# Designing a nanobody against a TetR family regulator

The target is a TetR family transcriptional regulator from Actinomycetes.

Target sequence: MTKSDRTTTGDRTATRDKERTRRAILDAAEAVFTERGANVALADIAVAAGVTKSGLMHHFPHREALVNGVAEHILTRLHEEVRAQIDLSENRPGKFTRAYIRAFTGDSEYVKRVLAPTSLITTLGTSPEREALYERDARILADAFAADGLPHTRVLLIRYATEGLAVAAASPYLSDEDLETARAELLAMTEVE

Starting nanobody, numbered sequentially along the chain: QVQLVESGGGLVQAGGSLRLSCAASGYTGSLASMGWFRQAPGKEREGVAAMLLSDGSTLYADSVKGRFTISRDKGKNTVYLQMDSLKPEDTATYYCAAGSNIYFFLGPDHWGQGTQVTVSS

Co-folded model of the target and the binder:
């Protein structure tokens, strides 16, 4: 009798555990870098993640690998925030652009922290690997906005006003009342009727 | 080119369950997302559930949250839609869709031919 299935295959379980461990390390590293700067020892990040240093190095053999992973993780989490605002049942133009407005001008503490003037992604610096990562992300966003069914010039204005509001919301120069008013106007601009 | 083949549709009593399958073949390595749409007679097509193939994260229409679950095989060539607590308003043709962008549901690159789900009172 030979049996191979998902519930008893050690390879499948080990892969899922590996992915969970990688996510936990990235969550911890992002938090630690945000609080203490990117110059923190890998051992301290391993402690914060609840893993051994050798366990961390299995996923991220050196600091640059971890920095690249954190940059990618930040972008992934921003996309999670936008996707959480998508109404899949909607069939009219602007579905993605409205979700983008809601995610970036809403109540998400993560979005506010990431877009603060001292944002972590800015302080991580650049490298060929991170430049390639940012170019891929830019294409994902460009394709999403292009497919959203709104006039291109309108999308440009909405997108960059939305991003500017998100940055300003972390400052004393934009009141909560003005943010809410601006968000409502941006949402109205996505209606093409 | 990518080909999507759905199976698992049928007739079920209200409160029952069905599991749809979508097998992907061809140049599947470029796919970033897969998901399910449905279209009831006289209604516009709507998104039901979507999955990122990179990390397995999911998104659901509000009308199916808690009742439907999208999942996949480890090999990433087949996605499933487990439909529990089915209601007559779930009656529709269900289409598998896929794309190379994580926001594929804005304009899927590939569509299946559809499988009928009928939920009787």
């Amino acid at each position: 009798m030979t049996k191979s299935d998902r519930t008893t295959t050690g390879d499948r379980t080990a892969t899922r555990d590996k992915e969970r461990t990688r996510r936990a390390i990235l969550d911890a590293a992002e938090a630690v870098f945000t609080e203490r700067g990117a110059n923190v020892a890998l051992a301290d990040i391993a402690v914060a993640a609840g893993v051994t240093k050798s366990g961390l190095m299995h996923h991220f053999p050196h600091r640059e690998a971890l920095v690249n992973g954190v940059a990618e993780h930040i972008l992934t989490r921003l996309h999670e925030e936008v996707r959480a605002q998508i109404d899949l049942s909607e069939n009219r133009p602007g579905k993605f652009t409205r979700a983008y407005i809601r995610a970036f001008t809403g109540d998400s503490e993560y979005v506010k922290r990431v877009l603060a003037p001292t944002s972590l992604i800015t302080t991580l610096g650049t490298s060929p690997e991170r430049e390639a990562l940012y170019e891929r992300d830019a294409r994902i966003l460009a394709d999403a906005f292009a497919a959203d069914g709104l006039p291109h010039t309108r999308v440009l204005l909405i997108r960059y006003a939305t991003e500017g509001l998100a940055v300003a919301a972390a400052s004393p120069y934009l009141s909560d009342e003005d943010l809410e008013t601006a968000r409502a106007e941006l949402l109205a601009m996505t209606e093409v009727e | 080119q990518v080909q999507l083949v759905e199976s698992g549709g049928g007739l079920v009593q209200a409160g029952g369950s069905l599991r749809l399958s979508c097998a992907a073949s061809g140049y599947t390595g470029s796919l970033a997302s897969m998901g399910w749409f449905r279209q009831a007679p006289g209604k516009e097509r709507e998104g039901v559930a979507a999955m990122l193939l990179s990390d397995g994260s999911t998104l659901y229409a509000d009308s199916v949250k808690g009742r439907f679950t999208i999942s996949r095989d480890k090999g990433k060539n087949t996605v499933y839609l487990q439909m529990d607590s089915l209601k007559p308003e779930d009656t529709a043709t269900y289409y598998c869709a896929a794309g190379s962008n994580i926001y594929f549901f804005l304009g899927p690159d590939h569509w299946g031919q559809g499988t009928q789900v009928t939920v009787s009172s």

All structures and effects on binding are computed estimates, and none has been tested experimentally.

## 1. I102W

Is I102W an upgrade?

Prediction: No, a large downgrade. In the binder's CDR3, I102 rests against the target's H79 and I140. Tryptophan reaches the same partners, while the binder's L52 loses touch with target R83. The broad, rigid ring may fit less comfortably than isoleucine, though these contacts hardly explain so large a drop. The starting design remains the current lead.

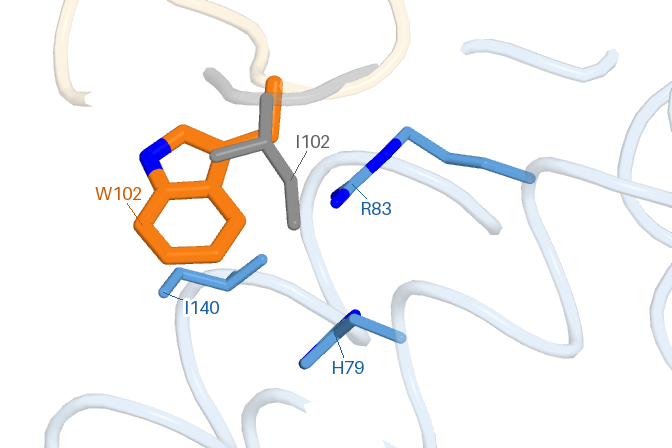
I102W beside target H79, R83 and I140, with the old side chain gray, the new one orange and target residues blue. Dashes in these pictures mark polar contacts in a single prediction; some don't hold up in repeat predictions, and the text doesn't count them.

## 2. L106I

Is binding impaired by L106I?

Prediction: Not at all; it's enhanced. This CDR3 leucine lies against the target's K95, F96 and A144. Isoleucine keeps A144 and trades the other two for A147, and the binder's L52 parts from target R83. The side chain stays hydrophobic but branches closer to the backbone, which may suit a helix face lined with small alanines. This mutant becomes the current lead.

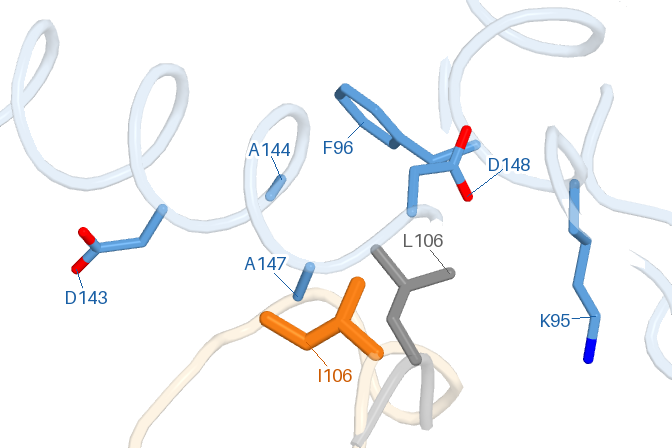
L106I with target K95, F96, D143, A144, A147 and D148.

## 3. I102W

With I106 in place, would the binder bind better or worse after I102W?

Prediction: Worse. Where isoleucine meets both H79 and I140 on the target, tryptophan now meets only I140. The binder's S57 also loses a hydrogen bond to target R83, and its F105 loses contact with target K95. Two setbacks in two backgrounds suggest that this spot prefers the more compact side chain, and I102 stays.

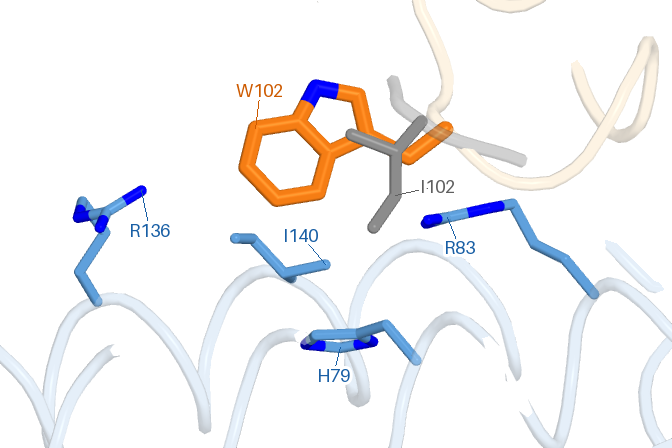
I102W with target H79, R83, R136 and I140.

## 4. G107K

Is G107K an upgrade?

Prediction: Yes, an upgrade. This CDR3 glycine has no lasting contact with the target, whereas lysine leans on target A147. The binder's F105 meanwhile gives up target K95. No salt bridge appears, so the benefit may come from lysine's hydrocarbon stem covering the alanine, or from a less flexible loop. K107 joins I106 in the current lead.

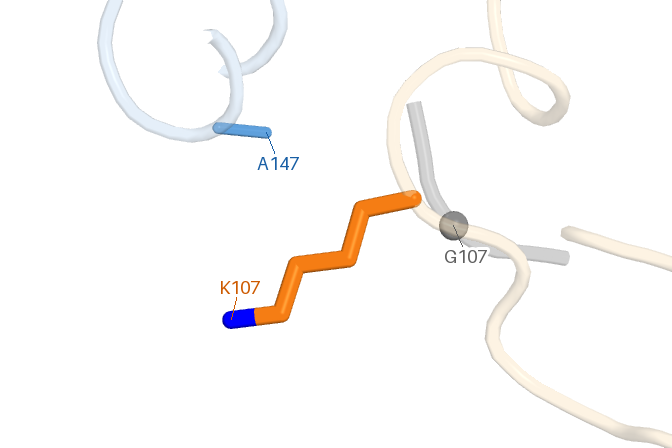
G107K with target A147.

## 5. Y103A

Is binding impaired by Y103A?

Prediction: Yes, severely impaired. In CDR3, Y103 hydrogen-bonds to target H79 and nestles among H79, V82, R83, F96, I140 and A144. Alanine holds none of these.

The binder's neighboring residues suffer too: N101 loses its hydrogen bond to the target's I140 backbone, I102 leaves I140, and F105 shifts from target L88 to R83. The tyrosine seems to anchor the whole loop, and the current lead keeps it.

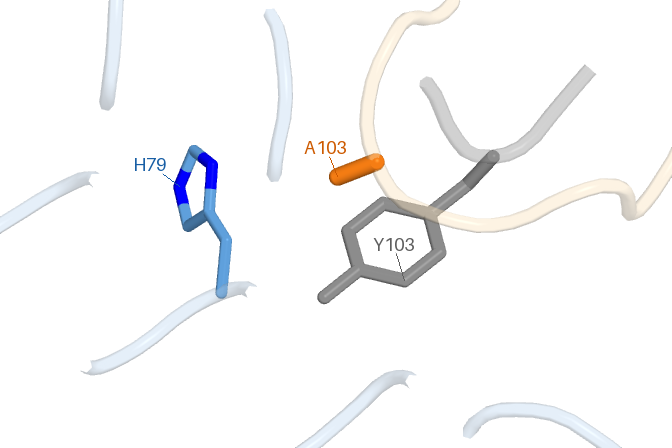
Y103A with target H79, the old binder laid onto the new pose.

## 6. S33G

Would the binder bind better or worse after S33G?

Prediction: Better. Position 33 is in CDR1, and neither serine nor glycine makes steady contact with the target. The changes appear in CDR3, where N101 settles against target I140, I106 exchanges target A144 for K95, and Y103 moves off target R83.

Removing a side chain may give the loops room to adjust, but the contacts offer no clear cause. The current lead now carries S33G+L106I+G107K.

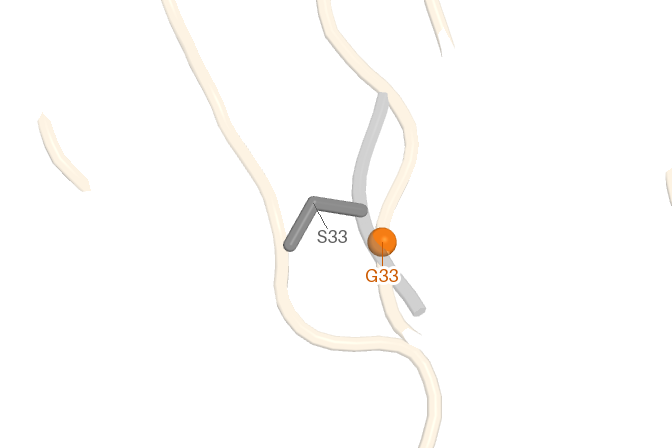
S33G, with no target residue close enough to be drawn.

## 7. Y103P

Is Y103P an upgrade?

Prediction: No, a major downgrade. Proline touches only the target's A144 and A147, giving up tyrosine's hydrogen bond and its reach to H79, V82, F96 and I140. The binder's N101 lets go of target I140, and its I102 of target H79.

New hydrogen bonds join binder E44 to target N91 and binder F105 to target K95, the latter through backbone, and binder L52 regains target R83. These apparently cannot make up for the missing aromatic ring, so Y103 stays.

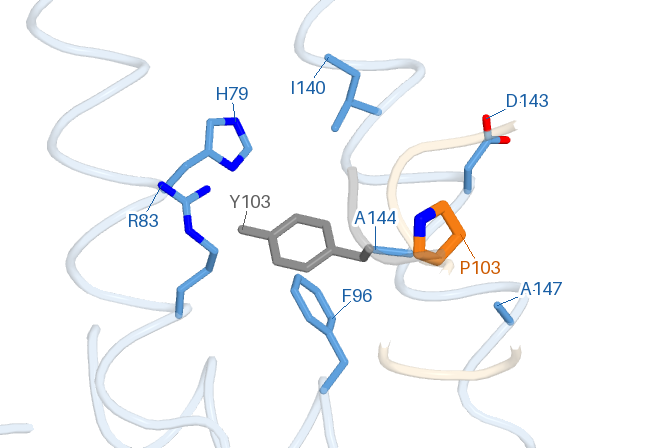
Y103P with target H79, R83, F96, I140, D143, A144 and A147.

## 8. S57N

Is binding impaired by S57N?

Prediction: No, it's preserved. In the current lead, this CDR2 serine only grazes target R83. Asparagine brushes E80 as well, but its amide forms no steady hydrogen bond with either. Such glancing contact probably contributes little, and the substitution is not carried forward.

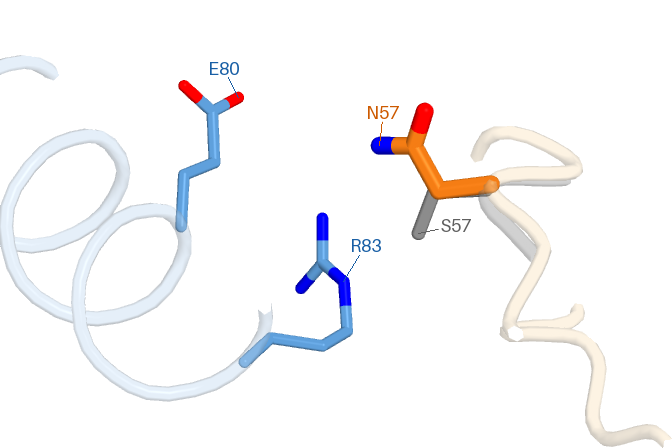
S57N with target E80 and R83.

## 9. S57A

Would the binder bind better or worse after S57A?

Prediction: Neither, it should be similar. Alanine skims target R83 just as serine does. Removing the hydroxyl has no evident cost, which suggests that the current lead does not depend on a hydrogen bond here. Serine is retained.

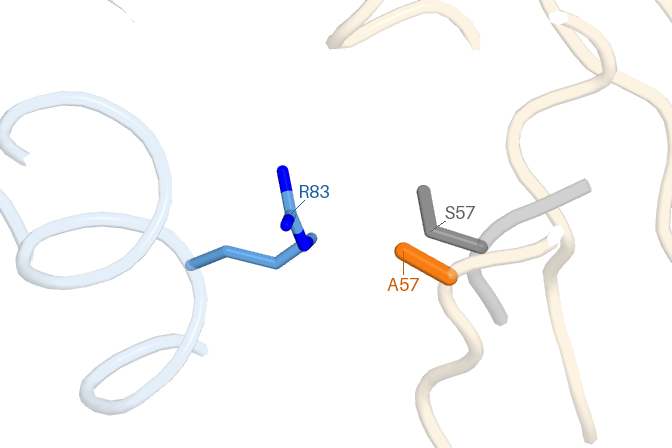
S57A with target R83.

## 10. S57Q

Is S57Q an upgrade?

Prediction: No, more of a sidegrade. Glutamine is longer than serine, yet like asparagine it makes only faint contact with the target's E80 and R83. Position 57 appears to lie on the rim of the interface, where small and polar side chains serve about equally. The current lead is unchanged.

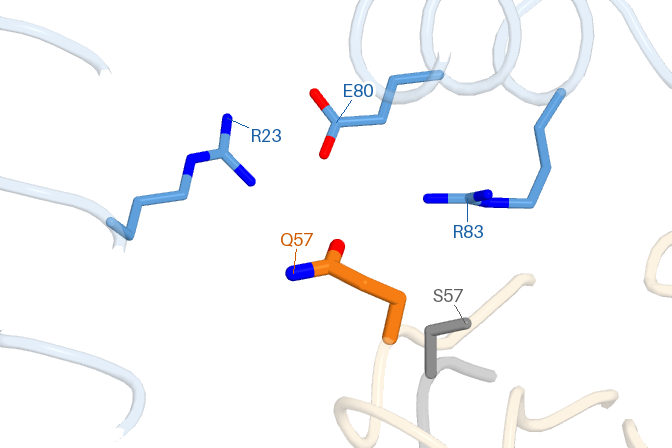
S57Q with target R23, E80 and R83.

## 11. Y103V

Is binding impaired by Y103V?

Prediction: Yes, greatly impaired. Valine sits against the target's D143 and A144, and loses tyrosine's other partners along with the hydrogen bond to H79. The binder's N101 again detaches from target I140, while I106 swaps target K95 for A144.

The extra hydrogen bonds seen with proline, from binder E44 and F105, return without rescuing the mutant. Valine is hydrophobic but probably too short to fill the site, so it is set aside.

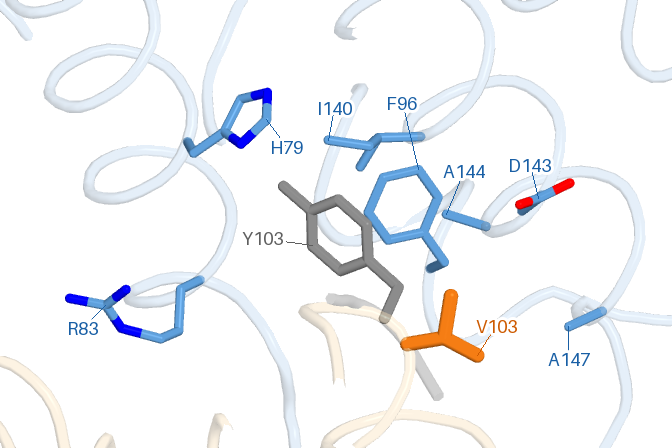
Y103V with target H79, R83, F96, I140, D143, A144 and A147.

## 12. I106K

Would the binder bind better or worse after I106K?

Prediction: Much worse. In the current lead, I106 contacts the target's K95, F96, A147 and D148. Lysine keeps the last two and forms a salt bridge with D148, while the binder's L52 and Y103 both pick up target R83.

Leucine and isoleucine are both nonpolar, so the likely problem is bringing a charge into a partly hydrophobic site close to the target's own positive K95. A salt bridge does not necessarily repay that cost. I106 stays.

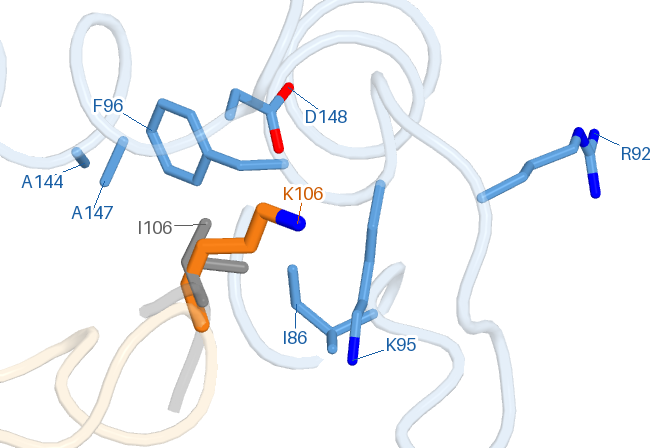
I106K with target I86, R92, K95, F96, A144, A147 and D148.

## 13. L59I

Is L59I an upgrade?

Prediction: No, about an even trade. In CDR2, L59 lies against I86 and L88 in a target loop. Isoleucine keeps L88 and exchanges I86 for R83, which the binder's L52 also contacts. The patch seems to accept either branching pattern, and the current lead retains leucine.

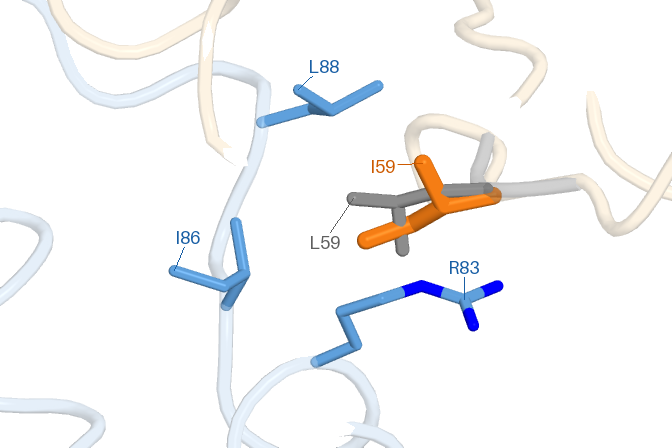
L59I with target R83, I86 and L88.

## 14. Y103I

Is binding impaired by Y103I?

Prediction: Yes, badly impaired. Of tyrosine's target partners, isoleucine holds only A144. The binder's N101 loses both its hydrogen bond and its packing with target I140, and I102 leaves target H79, although F105 gains target R83.

Even a sizable aliphatic group seems unable to replace a long, flat ring with a polar tip. Since every replacement removes both ring and hydroxyl, their separate contributions remain unknown. Y103 is kept.

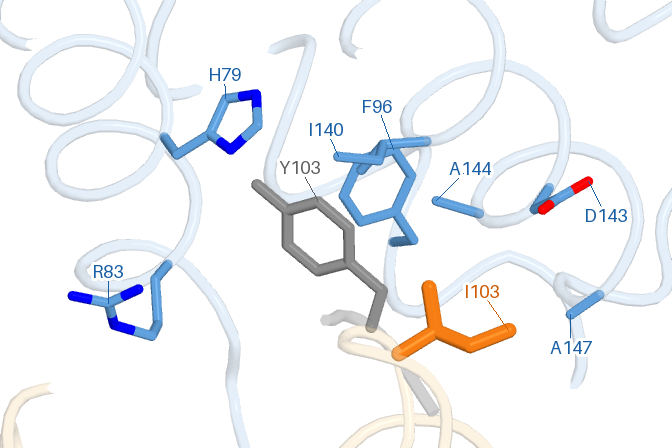
Y103I with target H79, R83, F96, I140, D143, A144 and A147.

## 15. L59M

Would the binder bind better or worse after L59M?

Prediction: Neither, it should be much the same. Methionine preserves leucine's contacts with target I86 and L88 and extends to R83. The binder's L52 also gains target R83, and Y103 gains target I86. These additions bring no clear advantage, perhaps because leucine already covers the hydrophobic patch adequately. The current lead stands.

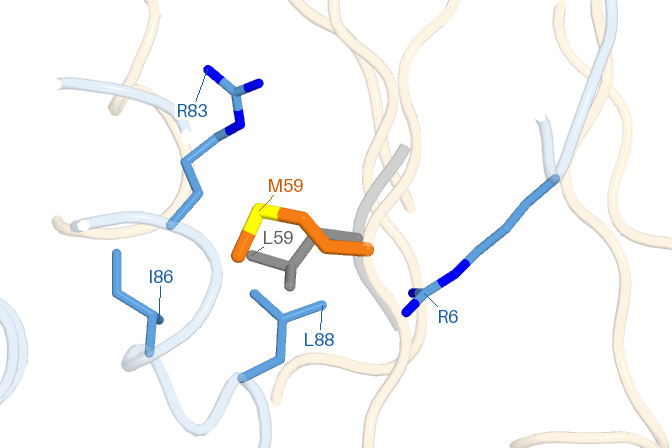
L59M with target R6, R83, I86 and L88.

## What this target wants from a binder

The best design carries S33G+L106I+G107K. It is predicted to bind far better than the starting nanobody, and its interface is modeled with confidence.

Final sequence: QVQLVESGGGLVQAGGSLRLSCAASGYTGSLAGMGWFRQAPGKEREGVAAMLLSDGSTLYADSVKGRFTISRDKGKNTVYLQMDSLKPEDTATYYCAAGSNIYFFIKPDHWGQGTQVTVSS

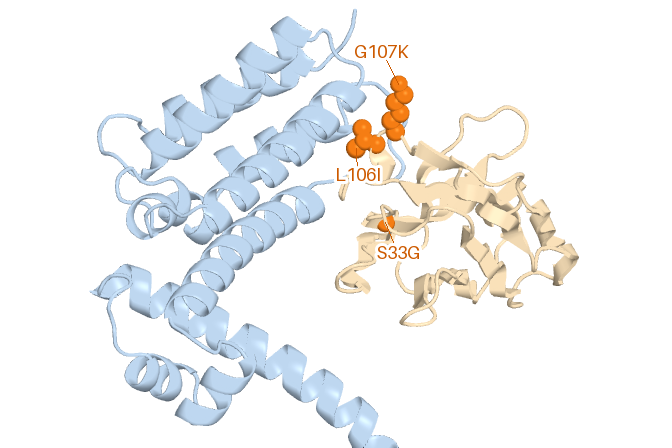
The whole final complex, with the target pale blue, the binder pale orange and side chains that differ from the start as orange spheres.

The predictions favor a CDR3 built around Y103, which hydrogen-bonds to target H79 and sits among the target's V82, F96, I140 and A144. Beside it, the binder's N101 bonds to the backbone of target I140, and compact, hydrophobic I102 covers target H79 and I140. Isoleucine is preferred at binder position 106, against target K95, F96, A147 and D148, and lysine beats glycine at 107, against target A147. Glycine is favored over serine at 33, apparently through an indirect effect.

The target loop from I86 to N91 provides a second foothold. The binder's F105 and L59 cover its I86 and L88, with leucine, isoleucine and methionine about equal at 59. Binder framework residues E44 to G47 run along the loop, with backbone hydrogen bonds from R45 to target N91 and from G47 to target L88, though neither they nor F105 are varied here. Binder position 57 tolerates serine, alanine, asparagine or glutamine.

The predictions argue against tryptophan at binder position 102, smaller nonaromatic residues at 103, and lysine at 106, even when it forms a salt bridge.